Client: Which surface of the target does this minibinder cover?

Consultant: It lies across the N-terminal stretch and neighboring helices of a LysR family DNA-binding transcriptional regulator from Pseudomonadota. All structures and binding outcomes here are computed, not measured.

Client: The target sequence is: MKAPVHLNALRAFEASARHGSSSGAAEELNVTAAAVGQLVRTLEEWLGAPLFHRAATGRTRLVATETALRALPDIRAGLDRLGLGLETLKVGGVRATFQ

The starting binder is: SSEQRKEIKRILRRFIEAGKEFMELVEELAARGDFEYEDDDDEEEGGGGLSEEDIQEMLAEIRRMIQDQNEELSELLDEVIKMEEEEEKKKKNN

This is the structural model for those sequences.
Amino acid sequence: MKAPVHLNALRAFEASARHGSSSGAAEELNVTAAAVGQLVRTLEEWLGAPLFHRAATGRTRLVATETALRALPDIRAGLDRLGLGLETLKVGGVRATFQ
Amino acid sequence: SSEQRKEIKRILRRFIEAGKEFMELVEELAARGDFEYEDDDDEEEGGGGLSEEDIQEMLAEIRRMIQDQNEELSELLDEVIKMEEEEEKKKKNN
Repeated sequence: MKAPVHLNALRAFEASARHGSSSGAAEELNVTAAAVGQLVRTLEEWLGAPLFHRAATGRTRLVATETALRALPDIRAGLDRLGLGLETLKVGGVRATFQ
Repeated sequence: SSEQRKEIKRILRRFIEAGKEFMELVEELAARGDFEYEDDDDEEEGGGGLSEEDIQEMLAEIRRMIQDQNEELSELLDEVIKMEEEEEKKKKNN
């Protein structure tokens, strides 16, 4: 892999898994459910594998695949660490120059 | 440090590149008609799935999200480059 997938797609995936729905993720991320769904669909295409099953009896709950469930803790931790790192760049690197 | 700034630039460029590649894939899927709602046999009444206008609004939203992040990352990258140039000036003035 030459470059990581876009962070908003990873956020959409993680939030969708945690909420069990694209609508719940959309509320958290302040975007539309359609955008969340398409971000996840695009991520699945990039990976070449599904991240969610569609429930046989309904579409209100997303069920993560076994592989997705195993990856989620690392993805969640990675997003947290990247967020902290980017905030440090905004405060420490750039802000220090202006002070 | 100089080595830390070099690594930060590398990381920022990688994320900017990833955003561009991701948007290309989003647009490729849209051109293929590969949407979350491509299944029109389910609950979509009469009209079928998303209208062309709905699709364009969704794509515009995703494009804005990616562009906004890439602009923010590009601004950070520019600031790191500027800091390196100012650091080199200080070395010459010594």

How do they meet?

Consultant: The binder has two helices joined by a long loop. Helix 1 lays hydrophobic side chains against target P4 to L7 and the helix carrying target T42. Helix 2 reaches target T32, H6 and K90. I label target residues as such; all others are the binder's.

Client: Should L29→Q with Y37→Q be considered a gain-of-binding variant?

Consultant: No, it is predicted to lose binding. In helix 1, L29 rests against target R41, T42 and E45. Glutamine hydrogen-bonds to target Q38, T42 and E45, but loop residue D34 loses its salt bridge to target R41. Position 37 makes no steady contact either way. The new bonds may not repay the lost packing and loop contacts.

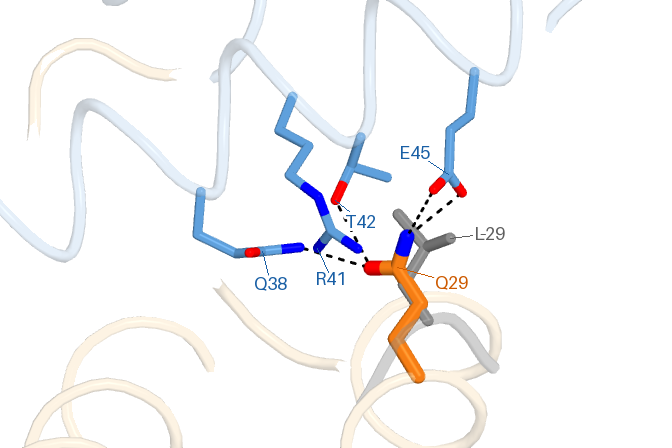
L29→Q beside target Q38, R41, T42 and E45, with the old side chain gray, the new one orange and target residues blue. Only one of the repeated predictions is pictured each time, with dashes for its possible hydrogen bonds; the text counts only contacts that most of the models share.

Client: Does F15→V represent an improvement in binding?

Consultant: No, predicted binding is neither better nor worse. F15 in helix 1 touches target P4, L7 and L82, while the smaller valine reaches only target L7. The aromatic ring appears dispensable.

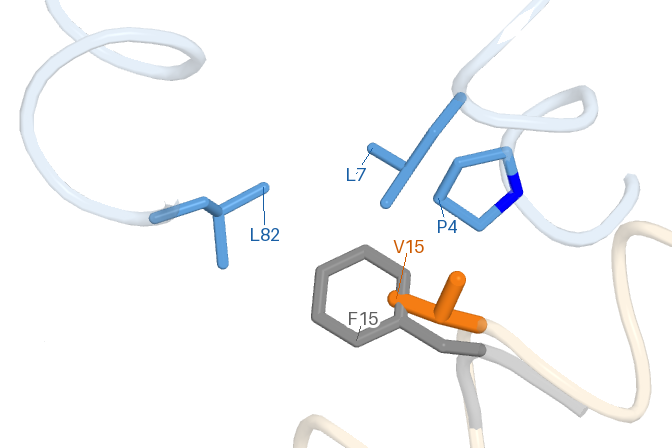
F15→V beside target P4, L7 and L82.

Client: Does F22→E with F35→N weaken or strengthen the binder's grip?

Consultant: It strengthens the predicted grip, and this variant becomes the parent sequence, the base for further mutations. F22 in helix 1 lies against target V5, H6, A9, L39, T42 and L43. Glutamate instead hydrogen-bonds to target N8 and the backbone of target N8 and A9, near a helix start, where exposed amides generally suit a carboxylate. The pose shifts, and Q69 gains a bond to target N8. Loop position 35 only grazes target Q38 either way, though neither mutation is tested alone.

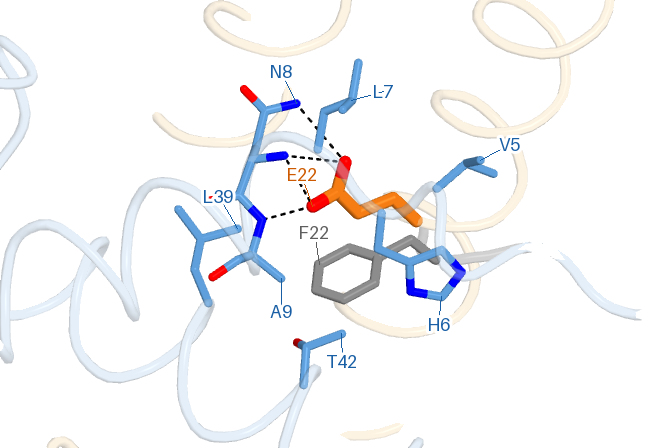
F22→E beside target H6, N8, A9, L39 and T42.

Client: Do F15→I, E22→H and N35→L together gain binding?

Consultant: No, they lose binding in the model. Histidine trades the bonds to target N8 and A9 for one to target T42. Isoleucine keeps target L7 but drops target V5 and L82, and position 35 stays peripheral. Either loss could contribute.

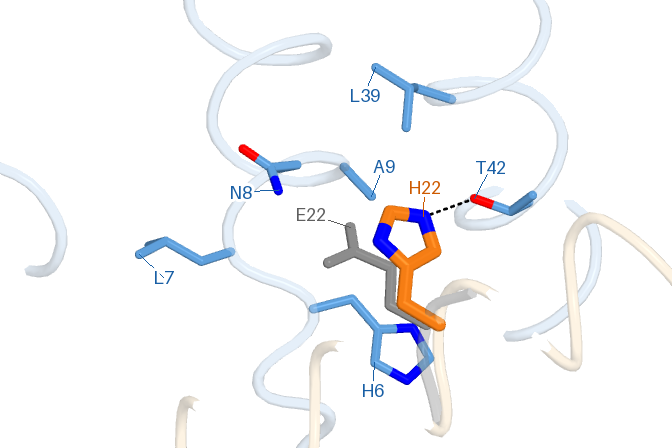
E22→H beside target H6, N8, A9 and T42.

Client: Is Q69→A with E79→Q an improvement?

Consultant: No, it is a large predicted regression. In helix 2 of the parent sequence, Q69 hydrogen-bonds to target N8, and E79 just brushes target G93 and V94. Alanine cannot make that side-chain bond, but the variant has no reliable docked structure, so the cause is unclear.

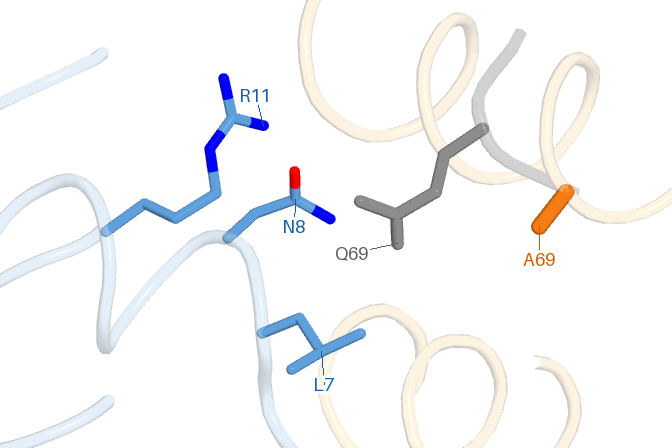
Q69→A laid onto the parent's pose, beside target L7, N8 and R11.

Client: Does Y37→H loosen or tighten the grip?

Consultant: Neither, the computed grip is essentially unchanged. The loop tyrosine leans on target A33 and A34, whereas histidine scarcely reaches target R41. That packing seems to contribute little.

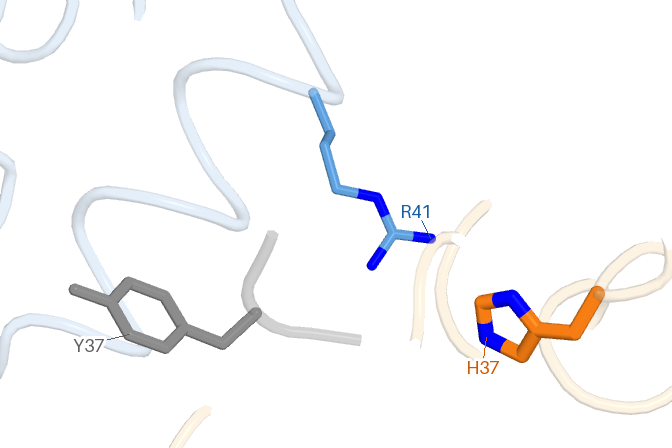
Y37→H near target R41, with the old binder laid onto the new pose.

Client: Should R5→L, A18→G and V26→A count as a gain?

Consultant: Yes, predicted binding rises, and all three helix 1 mutations enter the parent sequence. Glycine gives up packing against target V5, while R14 gains hydrogen bonds to the backbone of target A3 and V5. Position 26 exchanges contact with target T42 for a backbone hydrogen bond to target Q38. Position 5 has no steady contact before or after. Smaller side chains may let the helix settle closer, but the credit cannot be divided.

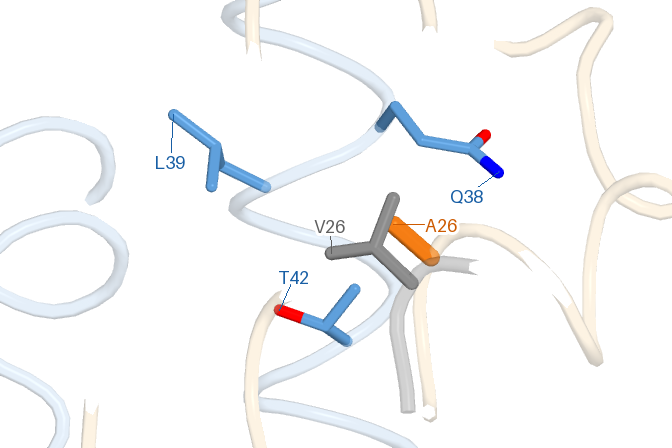
V26→A beside target Q38, L39 and T42.

Client: Does combining R14→N, Q69→A and E79→S improve binding?

Consultant: No, it is predicted to be about the same. N14 keeps only the backbone bond to target V5, A69 loses the bond to target N8, and S79 has no steady partner. Q69→A is therefore tolerated here, so losing that bond does not by itself explain the earlier large drop.

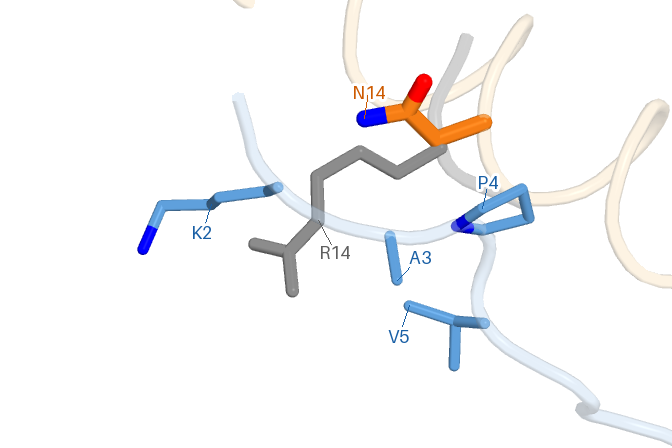
R14→N beside target K2, A3, P4 and V5.

Client: Does D42→E weaken or strengthen the hold?

Consultant: Neither, according to the prediction. This loop position keeps its negative charge and has no lasting target contact in either form. Y37 loses contact with target G37 at no apparent cost.

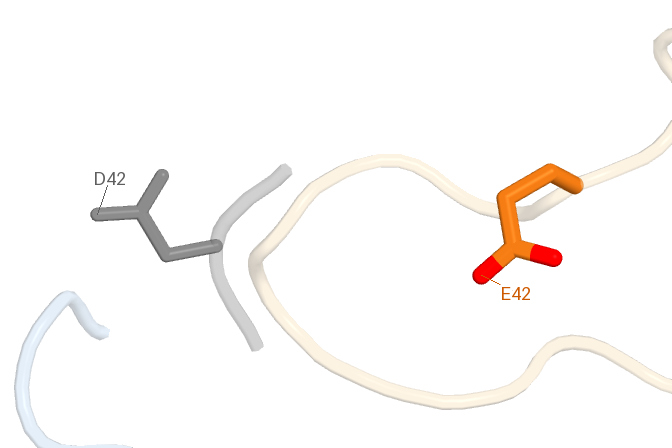
D42→E with the old binder laid onto the new pose and no target residue close enough to draw.

Client: Is E36→D with E61→V a gain-of-binding variant?

Consultant: No, the predicted effect is neutral. E61 in helix 2 hydrogen-bonds to target T32, whereas valine simply sits against target V31 and A35. Loop position 36 still skims target R41, and R14 loses its bonds to the target backbone. Nonpolar contact may offset the missing bonds.

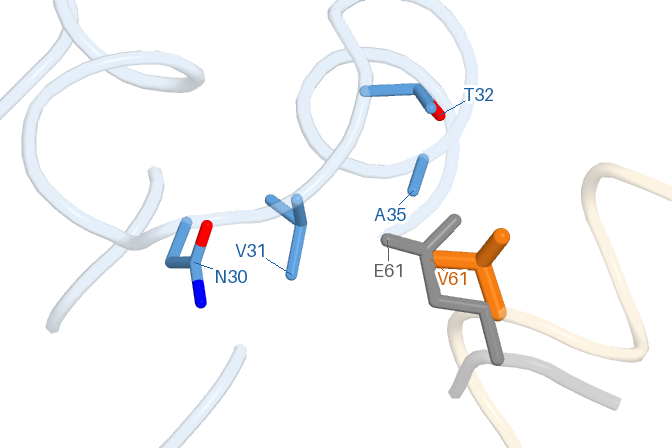
E61→V beside target V31, T32 and A35.

Client: Does Y37→W represent an improvement?

Consultant: No, modelled binding is neither better nor worse. In this parent sequence, tyrosine touches target G37, R41 and L62. Tryptophan covers target A33, A34, G37 and R41, so the larger ring spreads differently without evident benefit.

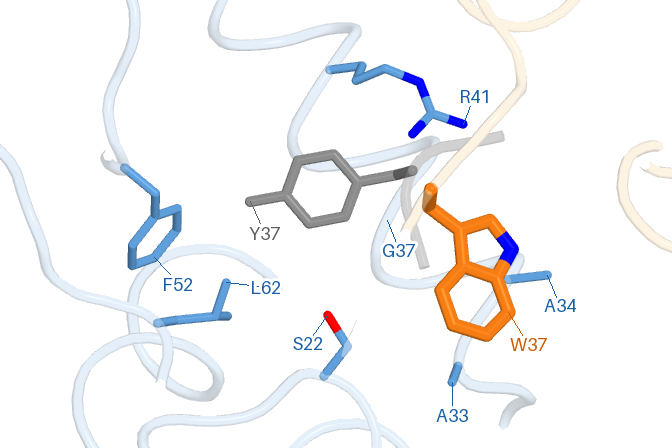
Y37→W beside target A33, A34, G37, R41 and L62.

Client: Which way does E22→N with E36→W move the grip?

Consultant: Neither way, in the prediction. Asparagine gives up the bonds to target L7, N8 and A9 and forms one to target T42, while tryptophan only grazes target Q38 and R54. R14 loses its bonds to the target backbone, and L25 gains contact with target E45. The contacts do not explain why so many lost bonds cost so little.

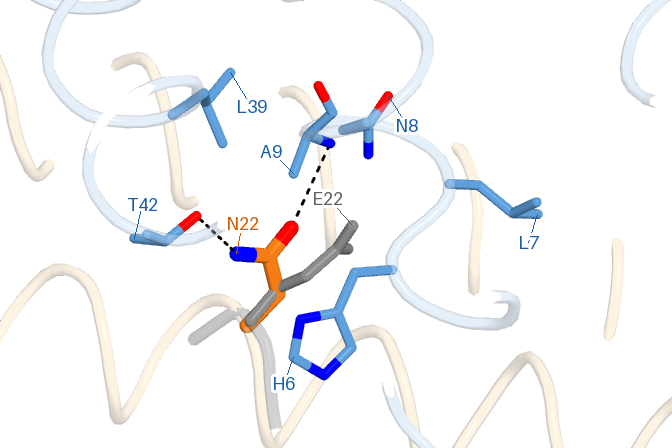
E22→N beside target H6, L7, N8, A9 and T42.

Client: Should A26→K with M58→I be considered a gain?

Consultant: No, predicted binding falls sharply, with no dependable pose. In the parent sequence, A26 bonds to target Q38, and M58 in helix 2 lies against target A34, A35 and Q38. A long lysine or a branched isoleucine could crowd this shared patch.

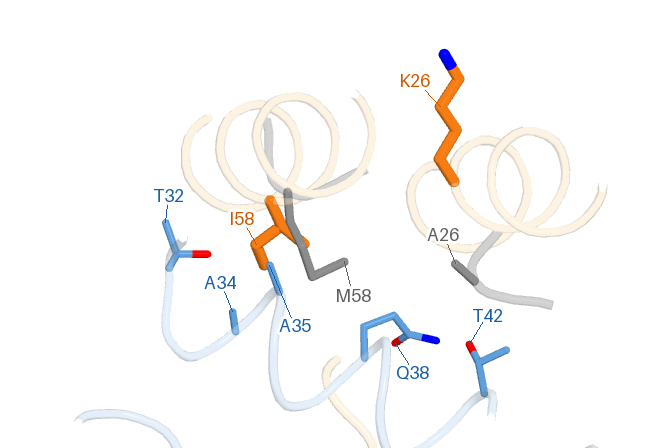
M58→I and A26→K beside target A34, A35, Q38 and T42.

Client: Do E36→D, E61→Y and E79→D improve binding?

Consultant: No, computed binding stays level. Tyrosine keeps contact with target V31 and T32 without glutamate's hydrogen bonds, again suggesting those are optional. D36 has no steady partner, D79 meets target V94, and R14 loses packing against target K2 and V5.

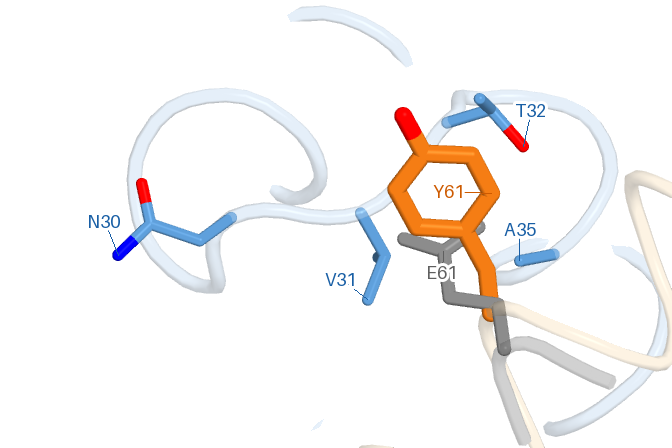
E61→Y beside target V31, T32 and A35.

Client: Does F15→L weaken or strengthen the grip?

Consultant: It strengthens the predicted grip and joins the parent sequence. Leucine keeps phenylalanine's contacts with target V5, L7 and L82 and adds target L86. Elsewhere, binder E86 gains a salt bridge to target R95. Leucine probably fits this hydrophobic patch better than a flat ring, with reach that valine lacks.

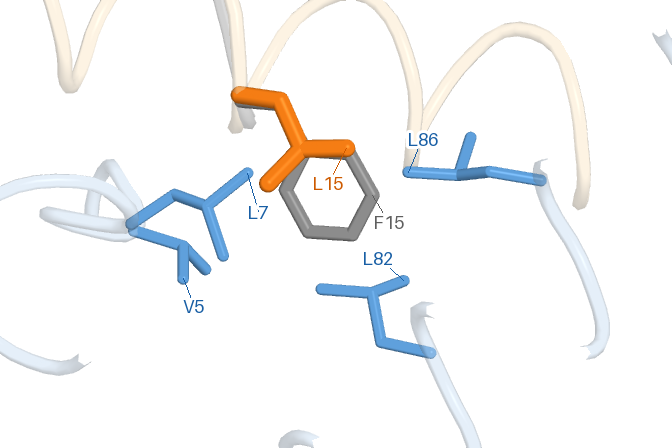
F15→L beside target V5, L7, L82 and L86.

Client: Is E21→D with E22→R a gain-of-binding variant?

Consultant: No, it shows a large predicted loss and cannot be placed with confidence. In helix 1 of the parent sequence, E21 hydrogen-bonds to target H6, and E22 to the backbone of target L7, N8 and A9. Aspartate may fall short, and a bulky, positive arginine should suit those amides poorly. Either could be responsible.

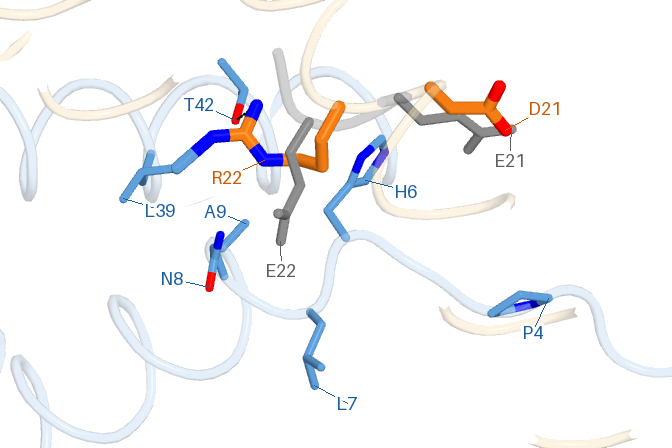
E22→R and E21→D beside target P4, H6, L7, N8 and A9.

Client: Does G18→S with E72→D represent an improvement?

Consultant: No, a predicted regression. Serine bonds to the backbone of target V5, which glycine hardly touches, but R14 loses its bonds to target A3 and V5, and L15 loses target L86. In helix 2, the shorter D72 drops the salt bridge to target K90. Crowding at 18, lost reach at 72, or both may be the cause.

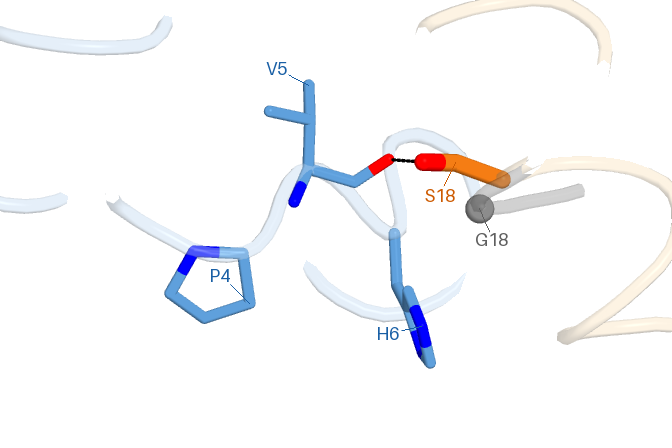
G18→S beside target P4, V5 and H6.

Client: Do E21→N, L29→F and E61→K loosen or tighten the hold?

Consultant: They greatly loosen the predicted hold, leaving no trustworthy pose. The parent's side chains meet target H6, the helix around target T42, and target T32, respectively. Removing one negative charge, reversing another and adding bulk could disturb all three sites, but their effects cannot be separated.

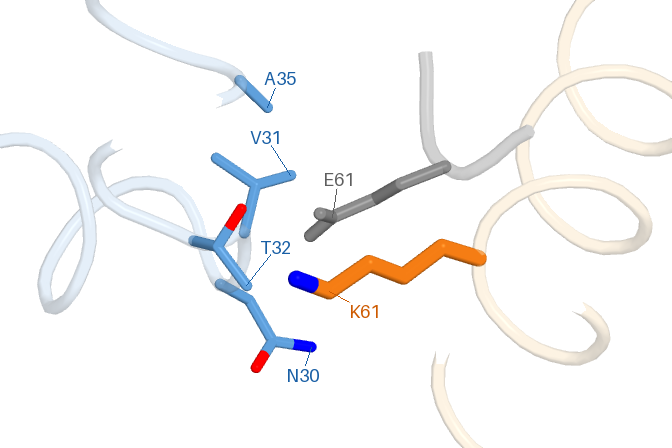
E61→K laid onto the parent's pose, beside target V31, T32 and A35.

Client: Which design is best overall?

Consultant: The one carrying R5→L, F15→L, A18→G, F22→E, V26→A and F35→N. It is predicted to bind far better than the start, with a confidently modelled interface. Its sequence is: SSEQLKEIKRILRRLIEGGKEEMELAEELAARGDNEYEDDDDEEEGGGGLSEEDIQEMLAEIRRMIQDQNEELSELLDEVIKMEEEEEKKKKNN

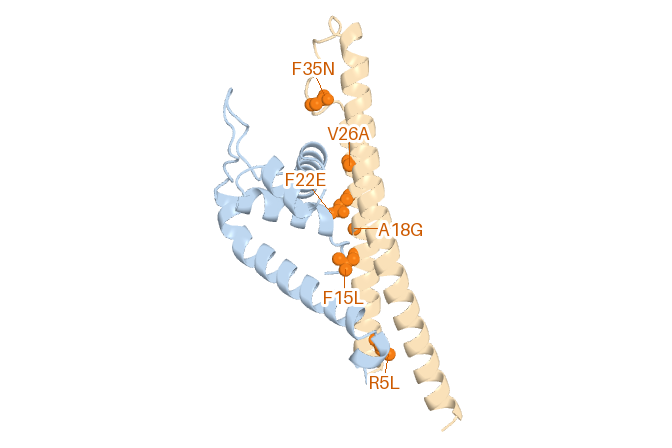
The final complex, with the target pale blue, the binder pale orange and side chains that differ from the start as orange spheres.

Client: What does this target want from a binder?

Consultant: On helix 1, the predictions favor leucine at 15 against target V5, L7, L82 and L86, the only gain traced to a single mutation. They also favor glutamate at 22 facing the backbone of target L7 to A9, although asparagine is tolerated in one combination, and small residues at 18 and 26. The best design retains E21 against target H6, and L25 and L29 around target T42.

On helix 2, it keeps hydrophobic M58, I62 and M65 around target A35 and L39, and E72 paired with target K90. Contacts from L76, V80 and M83 extend along target L89 to F98, though no variant tests them. Loop mutations at 36, 37 and 42 offer no predicted gain, and position 61 accepts valine or tyrosine.

The predictions disfavor combinations that put arginine or histidine at 22, enlarge 18 or 26, shorten 21 or 72, replace L29 or M58, or put lysine at 61, as well as Q69→A paired with E79→Q. Each warning comes from mutations made together, so none is pinned on one residue.